# Nanobody mutations against a mycobacterial STAS domain

The target is a STAS domain-containing protein from Mycobacteriaceae. Its site combines hydrophobic and polar side chains on helices and neighboring loops. All structures and binding outcomes here are computer predictions, not measurements.

Target sequence: MSLATGFPTDEPALPRERVRFATTTSARASVMIVTADGELDAANALSLGKHVEGELESASRLVVDLRGLEFFGVQGFSILHRINVMCSRYSVNWVVLAGTEVDRVLRVCDPDGGLPVANSMEAAVATVTRPPRSHLRLVTSR

Starting nanobody: EVQLVESGGGLVQAGGSLRLSCVASGINVGTVMMAWYRQPPGNERDWVATIFKRLIEYADSVKGRFTVSRDNAKNTLYLQMNSLEPEDTATYYCWDDFGWIWGQGTLVTVSS

Structure prediction before any mutation:
């Protein structure tokens, strides 16, 4: 009795769970770390933007860790650009922690380095926790 | 002011082809991220394809059948649709991703 190779039943979770987001907030450092794993494409890229937007009013420092992405579509770049605008609006120091897939897209989409990018978590945290450069005048005028 | 006007929709038999056009004004289709979306009757808008610089990406359901292109001199984005299936029936929208501007849409009906 041979079993016919029927079509696989579409599992309802697979298309909509191609990407996963998580948020970790370091305690006293006020660094919010949003991590994305899986495949980020046009069907789910807006969800990254909404996830980050929901957290921005309570954060001053943001790391978006995309090293776990197996795929990063060009719509993902559009979302990073929108995050950059939102962070400027909310005065959030932020950085993208890029992996191979994100780097591939950024070489084409952001050749002039308009987005803040880091290549390690240590560098990312250092970048977002560094105060803006200020002259000693601010210190001495006290 | 950005304006996007789609055309080229219509009724076509399964297996047929159509080419959609999106004429833009207020932006340069060669320098912004442009996309095609479609809204099947009674459903939400689904992504179809995106073009930005030399990158072009397609939804899995249309890969190999649909081709995005543009003509910068005419400031027009195209969607060539081949091997059409009844499931491709939808209103097709042009999208300016940087400006978040939709076109008015053009209806494609694929009969079996």
């Amino acid at each position: 009795m041979s079993l016919a190779t029927g079509f696989p039943t579409d599992e309802p979770a697979l298309p909509r769970e191609r990407v996963r987001f998580a948020t970790t907030t370091s305690a006293r450092a006020s660094v919010m770390i949003v991590t994305a794993d899986g495949e980020l494409d046009a069907a789910n890229a807006l969800s990254l933007g909404k996830h980050v937007e929901g957290e921005l009013e309570s954060a001053s420092r943001l790391v978006v860790d995309l090293r776990g992405l197996e795929f990063f579509g060009v719509q993902g770049f559009s979302i990073l650009h929108r995050i950059n605008v939102m962070c400027s609006r909310y005065s959030v120091n932020w950085v993208v922690l890029a992996g191979t897939e994100v780097d591939r897209v950024l070489r084409v989409c952001d050749p002039d380095g308009g987005l803040p990018v880091a290549n390690s978590m240590e560098a990312a945290v250092a970048t977002v926790t560094r105060p803006p450069r200020s002259h000693l005048r601010l210190v001495t005028s006290r | 002011e950005v304006q996007l006007v789609e055309s080229g929709g219509g009724l076509v038999q399964a297996g047929g082809s159509l080419r959609l056009s999106c004429v833009a004004s207020g932006i340069n289709v060669g320098t912004v991220m442009m996309a095609w979306y479609r809204q099947p009757p009674g459903n939400e808008r689904d992504w179809v394809a995106t073009i930005f610089k030399r990158l072009i990406e397609y939804a899995d359901s249309v890969k190999g059948r649909f081709t995005v292109s543009r003509d910068n001199a005419k400031n027009t984005l195209y969607l060539q649709m081949n091997s059409l299936e009844p499931e491709d029936t939808a209103t097709y929208y042009c999208w300016d991703d940087f400006g978040w501007i939709w076109g008015q849409g053009t209806l494609v009906t694929v009969s079996s």

Numbering runs sequentially along each chain. Every mutation is in the nanobody, and each variant is compared with its parent, the best design so far.

## p.Gly99Gln

Gly99, in CDR3, has no lasting target contact. What is the expected affinity change with glutamine here?

An increase, so this becomes the parent. Gln99 makes no stable contact either, but the pose shifts: Tyr37 hydrogen-bonds to target Gln75, Trp95 packs against that residue, and Trp100 meets target Leu46. The benefit is probably indirect.

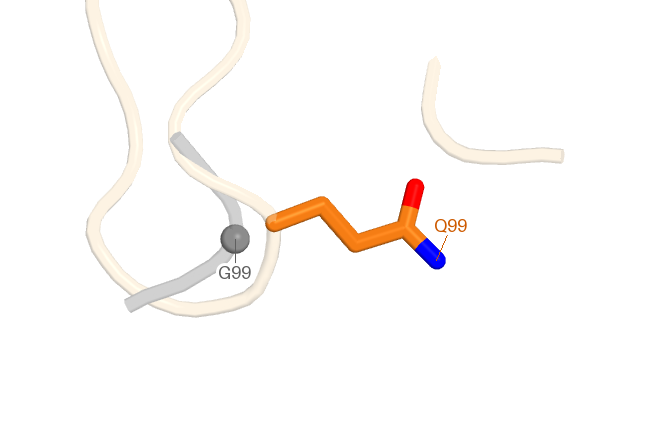
Position 99 in p.Gly99Gln has no target residue near enough to draw; close-ups show old side chains gray, new ones orange and target residues blue. Each close-up shows one of several predicted models, with close polar atoms joined by dashes; a bond that most other predictions lack is treated as absent in the text.

## p.Leu55Phe

Leu55, in CDR2, rests on target Val74 and Val108. Predicted gain, loss or no change from phenylalanine?

A large gain, and Phe55 is kept. It also reaches target Val105 and Cys109, suggesting that the ring fills this hydrophobic patch more completely. The gain comes despite Asp97 losing its salt bridge to target Arg82.

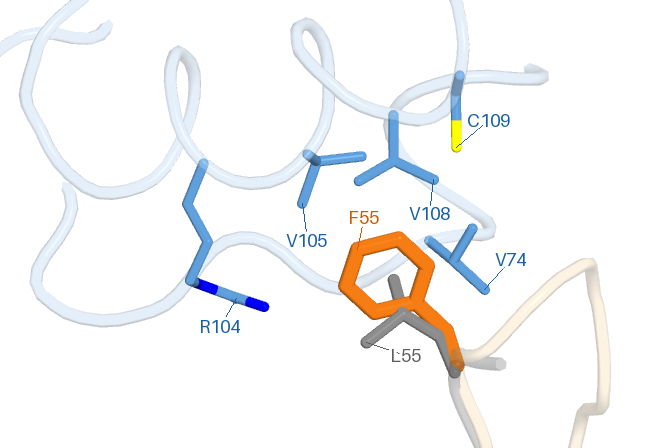
p.Leu55Phe beside target Val74, Val105, Val108 and Cys109.

## p.Val29Ile, p.Thr31Ser, p.Phe52His and p.Phe55Leu

Val29 and Thr31, in CDR1, lack steady contacts. In CDR2, Phe52 lies against target Val74, Phe77 and Cys109, while Phe55 covers the adjoining valines. Do these mutations compromise predicted binding?

Yes, severely, and no reliable pose emerges. Polar histidine and smaller leucine may both suit this oily surface poorly, but their effects are not separated.

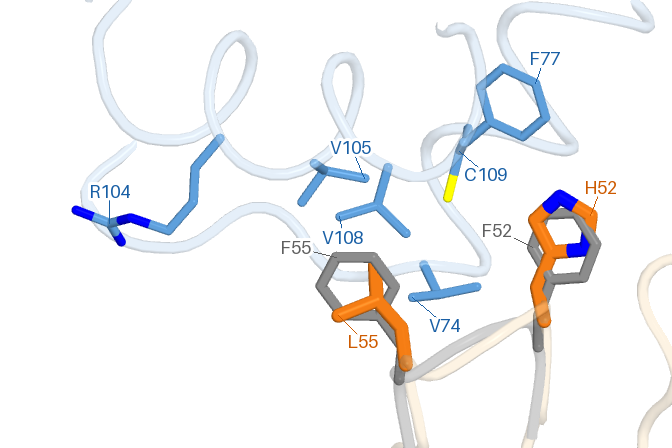
p.Phe52His and p.Phe55Leu near target Val74, Phe77, Val108 and Cys109.

## p.Phe55Val

Phe55 spans target Val74, Val105, Val108 and Cys109. How is affinity expected to change with valine?

It falls sharply, and the binder's placement becomes uncertain. Valine is hydrophobic but probably too short to cover the patch.

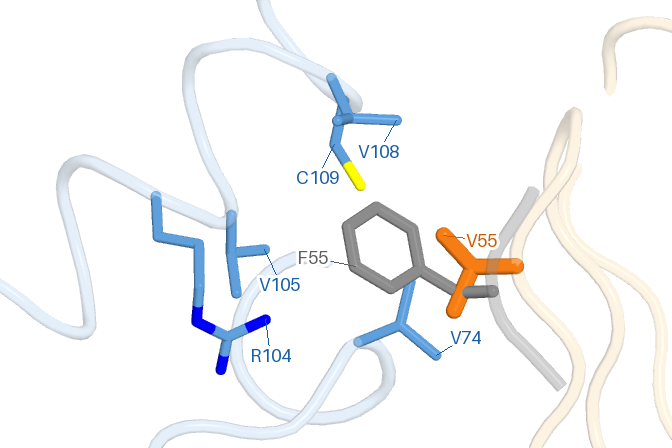
p.Phe55Val facing target Val74, Val105, Val108 and Cys109.

## p.Trp100Asp

Trp100, in CDR3, leans on target Phe7 and Arg82. Is aspartate a modelled gain, a loss or neither?

Essentially no change, and the parent stays. The pose shifts, Asp100 holds no steady contact, and Trp95 leaves target Gln75. The tryptophan's packing at position 100 appears dispensable.

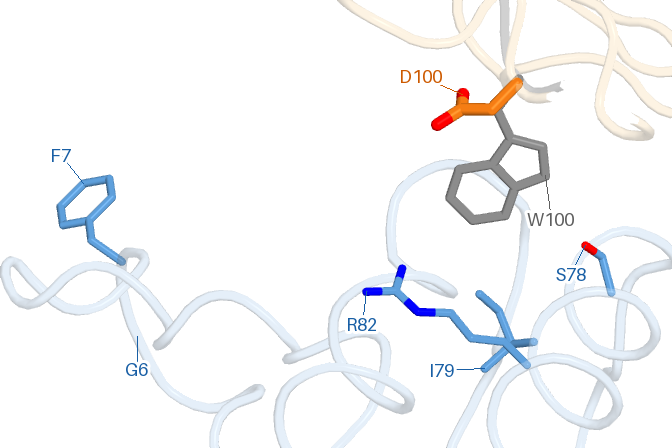
p.Trp100Asp near target Phe7 and Arg82.

## p.Phe52Ala, p.Phe55Ala and p.Ile101Val

Both phenylalanines press on target Val74 and Cys109, whereas Ile101, in CDR3, has no regular contact. Is computed binding compromised relative to the parent?

Yes, greatly, with no dependable pose. Removing both rings probably strips the interface of its hydrophobic core, though no mutation is tested alone.

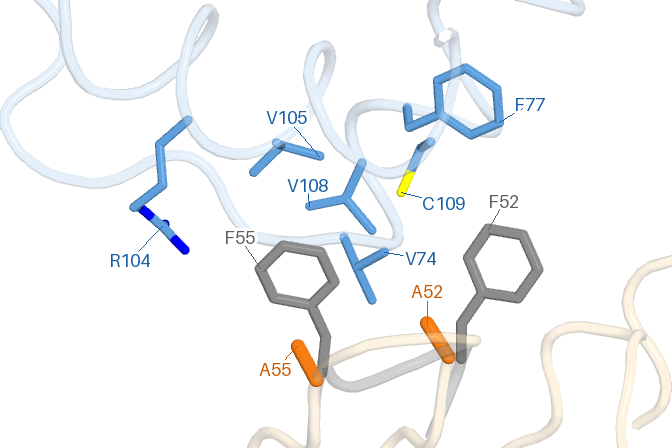
p.Phe52Ala and p.Phe55Ala with target Val74, Phe77, Val108 and Cys109.

## p.Met34Leu, p.Phe52Tyr and p.Gln99Leu

Phe52 packs against target Val74, Phe77 and Cys109; Met34, in CDR1, and Gln99 make no lasting contact. What affinity change is expected?

An increase, and all three carry forward. Tyr52 keeps the same partners, while neither leucine engages the target. Asp97 gains a hydrogen bond to target Gln75 as Trp95 loses its packing there. Tyrosine evidently preserves the aromatic fit, but the source of the gain is unresolved.

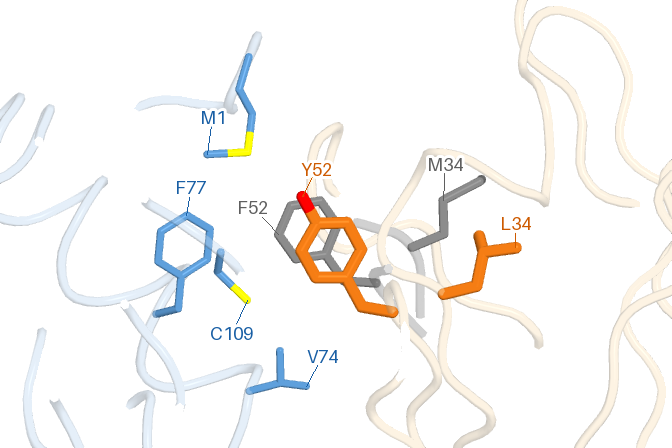
p.Phe52Tyr and p.Met34Leu, with target Val74, Phe77 and Cys109.

## p.Lys53Trp, p.Glu57Ile and p.Trp100Met

In CDR2, Lys53 touches target Val108 and Cys109, and Glu57 packs on target Gly73 and Val74, hydrogen-bonding to the latter's backbone. Trp100 rests on target Arg82. Gain, loss or no change in predicted binding?

A large loss, without a trustworthy pose. Isoleucine's side chain cannot hydrogen-bond, and tryptophan may crowd position 53; either could contribute.

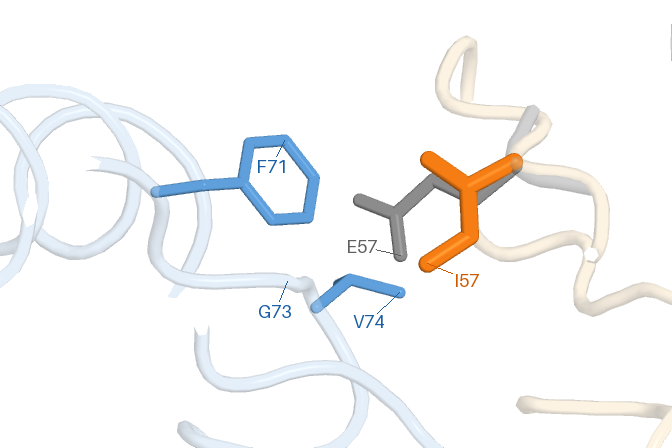
p.Glu57Ile beside target Phe71, Gly73 and Val74.

## p.Thr50Arg

Thr50, in CDR2, packs against target Gln75 and hydrogen-bonds to it. Does arginine compromise modelled binding?

Yes, badly, and the complex has no convincing arrangement. A long, charged side chain probably cannot fit where compact threonine meets the glutamine.

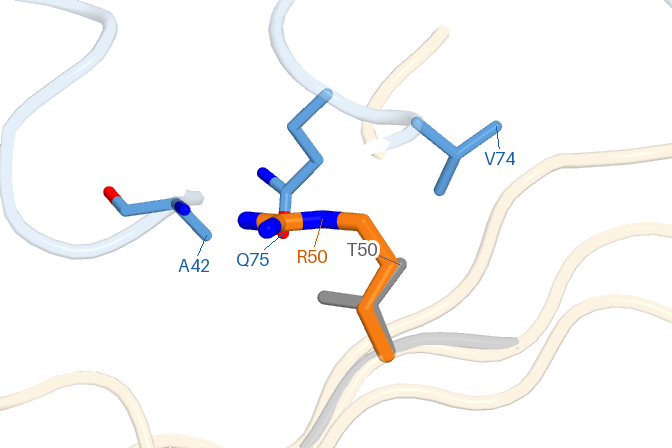
p.Thr50Arg near target Ala42, Val74 and Gln75.

## p.Gly30Ser, p.Val32Gln, p.Arg54Thr and p.Trp100Asp

Gly30 and Val32, in CDR1, have no steady contacts. Arg54, in CDR2, lies on target Val108, and Trp100 on target Arg82. What is the expected effect on affinity?

An increase, making this the parent. Thr54 only grazes target Val108, and the other new residues make no stable contact. However, Lys53 trades packing on target Cys109 for a hydrogen bond to the Val108 backbone, and Asp97 forms a salt bridge with target Arg82. These polar links may explain the gain, which belongs to the set as a whole.

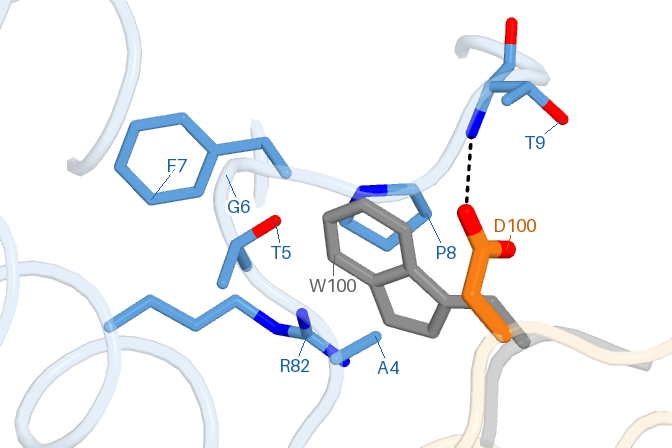
p.Trp100Asp with target Phe7, Pro8 and Arg82.

## p.Phe98Gly

Phe98, in CDR3, just brushes target Phe77, Ser78 and Arg82. Computed gain, loss or no change from glycine?

A large loss, leaving the pose undetermined. Such light contacts hardly explain it. Perhaps the ring supports the loop's shape, which flexible glycine would loosen.

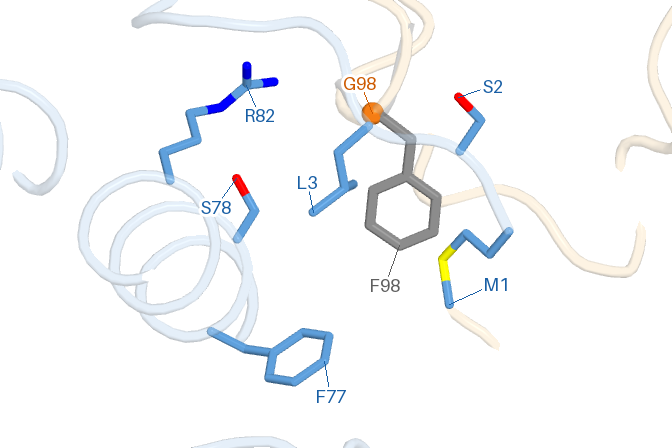
p.Phe98Gly near target Phe77, Ser78 and Arg82.

## p.Phe98Leu

The same lightly touching ring now becomes leucine. Does this compromise predicted binding?

Yes, though less than glycine does. Leu98 has no steady contact, and hydrogen bonds disappear between Tyr37 and target Gln75 and between Lys53 and target Val108. A new salt bridge from Asp60 to target Arg18 does not make up the difference. Leucine may replace only part of the ring's support.

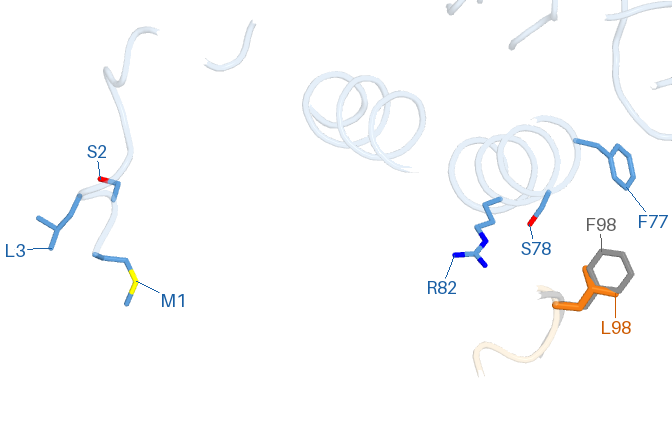
p.Phe98Leu near target Phe77, Ser78 and Arg82.

## p.Thr54Gly, p.Phe55Leu and p.Asp100Tyr

Thr54 skims target Val108, Phe55 covers the hydrophobic patch, and Asp100 has no lasting partner. What affinity change is expected here?

A large decrease. Gly54 still skims target Val108, but Leu55 loses it, and Trp47 leaves target Asp41 and Ala43. Tyr100 packs on target Phe7, Pro8 and Arg82 and hydrogen-bonds to the arginine. These additions apparently cannot offset the losses elsewhere.

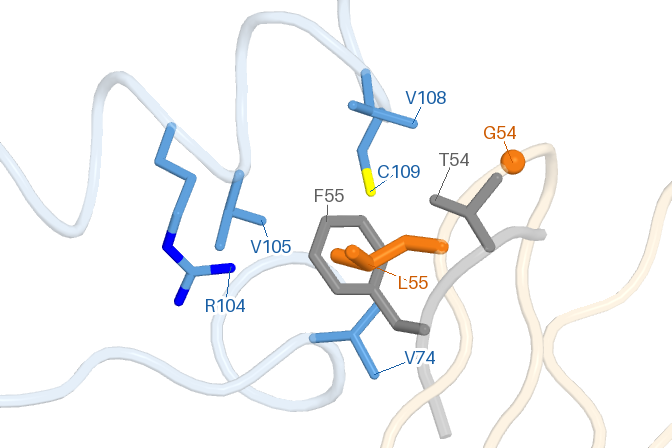
p.Phe55Leu and p.Thr54Gly beside target Val74, Val105, Val108 and Cys109.

## p.Phe55Leu

Phe55, which contacts target Val74, Val105, Val108 and Cys109, now changes alone. Predicted gain, loss or no change?

A large loss. Leu55 retains only target Val74 and Val108, and Asp97 loses its hydrogen bond to target Gln75. This mirrors the earlier gain from phenylalanine and supports the need for a broad ring.

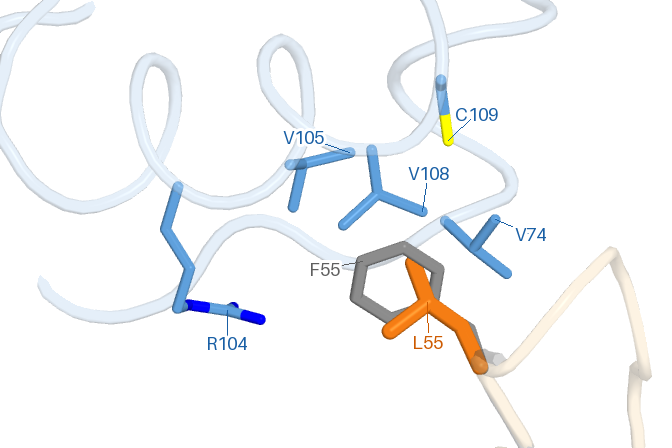
p.Phe55Leu facing target Val74, Val105, Val108 and Cys109.

## p.Thr54Asp, p.Trp95Tyr and p.Phe98Ile

All three original residues touch the target lightly: Thr54 at Val108, Trp95 (CDR3) at Gln75, and Phe98 at Phe77, Ser78 and Arg82. Is modelled binding compromised?

Yes, heavily, and no credible pose is found. Losing Phe98 is a plausible contributor given its single mutations, but the other changes may matter too.

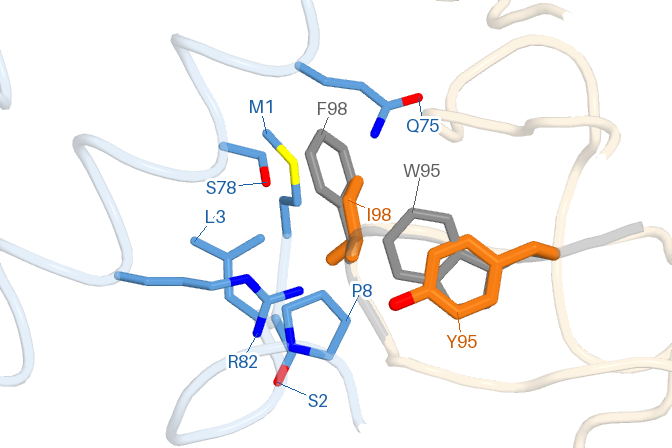
p.Phe98Ile and p.Trp95Tyr near target Gln75, Ser78 and Arg82.

## p.Thr50Tyr, p.Lys53Arg, p.Trp95Phe and p.Leu99Asn

Thr50 hydrogen-bonds to target Gln75, which Trp95 grazes. Lys53 bonds to the backbone of target Val108, and Leu99 lacks a steady contact. How is affinity expected to change?

It drops steeply, with no well-defined pose. Tyrosine may overcrowd position 50, as arginine seems to, although this variant cannot isolate the cause.

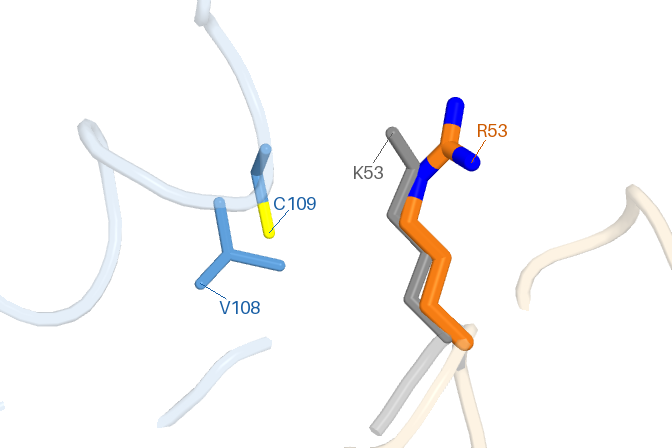
p.Lys53Arg beside target Val108 and Cys109.

## p.Phe98His

Phe98 sits in glancing contact with target Phe77, Ser78 and Arg82. Computed gain, loss or no change from histidine?

A loss. His98 keeps no stable contact and, as with leucine, Tyr37 and Lys53 lose their hydrogen bonds to the target. Asp97 also loses its backbone hydrogen bond to target Arg82. A smaller, more polar ring seems an incomplete substitute.

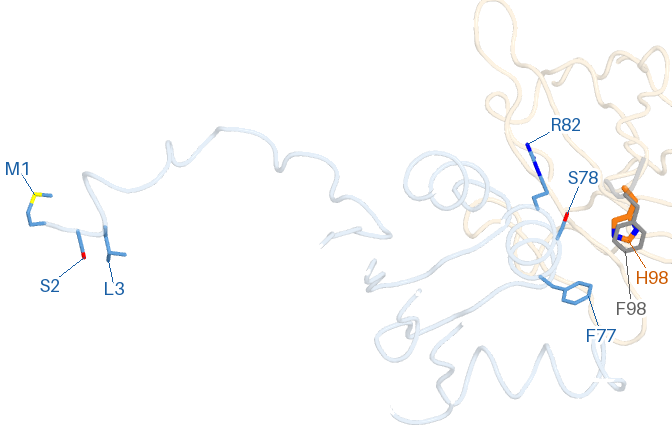
p.Phe98His near target Phe77, Ser78 and Arg82.

## The final design and the target's preferences

The best design carries p.Gly30Ser, p.Val32Gln, p.Met34Leu, p.Phe52Tyr, p.Arg54Thr, p.Leu55Phe, p.Gly99Leu and p.Trp100Asp. Its predicted binding is far better than the starting nanobody's, and its interface is modelled with confidence.

Final sequence: EVQLVESGGGLVQAGGSLRLSCVASGINVSTQMLAWYRQPPGNERDWVATIYKTFIEYADSVKGRFTVSRDNAKNTLYLQMNSLEPEDTATYYCWDDFLDIWGQGTLVTVSS

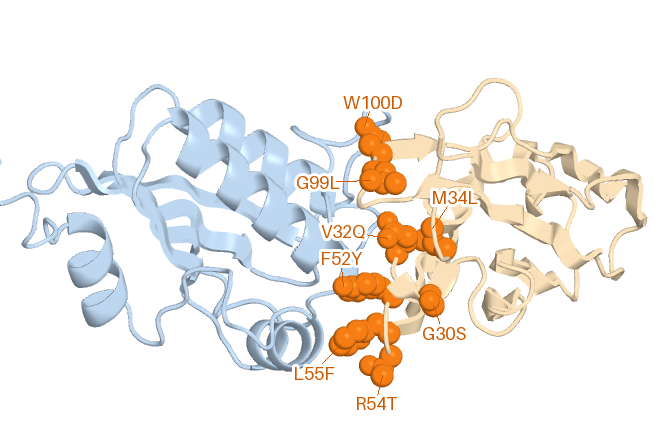
The final complex, with the target pale blue, the nanobody pale orange and side chains that differ from the start as orange spheres.

The predictions favor aromatic CDR2 residues over the hydrophobic surface formed by target Val74, Phe77, Val105, Val108 and Cys109. Phenylalanine at binder position 55 has the clearest support, with tyrosine or phenylalanine at 52. Alongside them, Lys53 and Glu57 hydrogen-bond to the target backbone, though neither is tested alone.

Target Gln75 is met by polar partners: compact Thr50, Tyr37 and Asp97, which also engages target Ser78 and Arg82. Met33 packs nearby, and framework Trp47 covers the target loop from Asp41 to Ala43. Binder position 98 favors phenylalanine despite its light contact, while position 100 tolerates losing its ring.

The predictions argue against smaller side chains at 55 or 98, bulky ones at 50, and giving up central hydrophobic packing for contacts at the edge.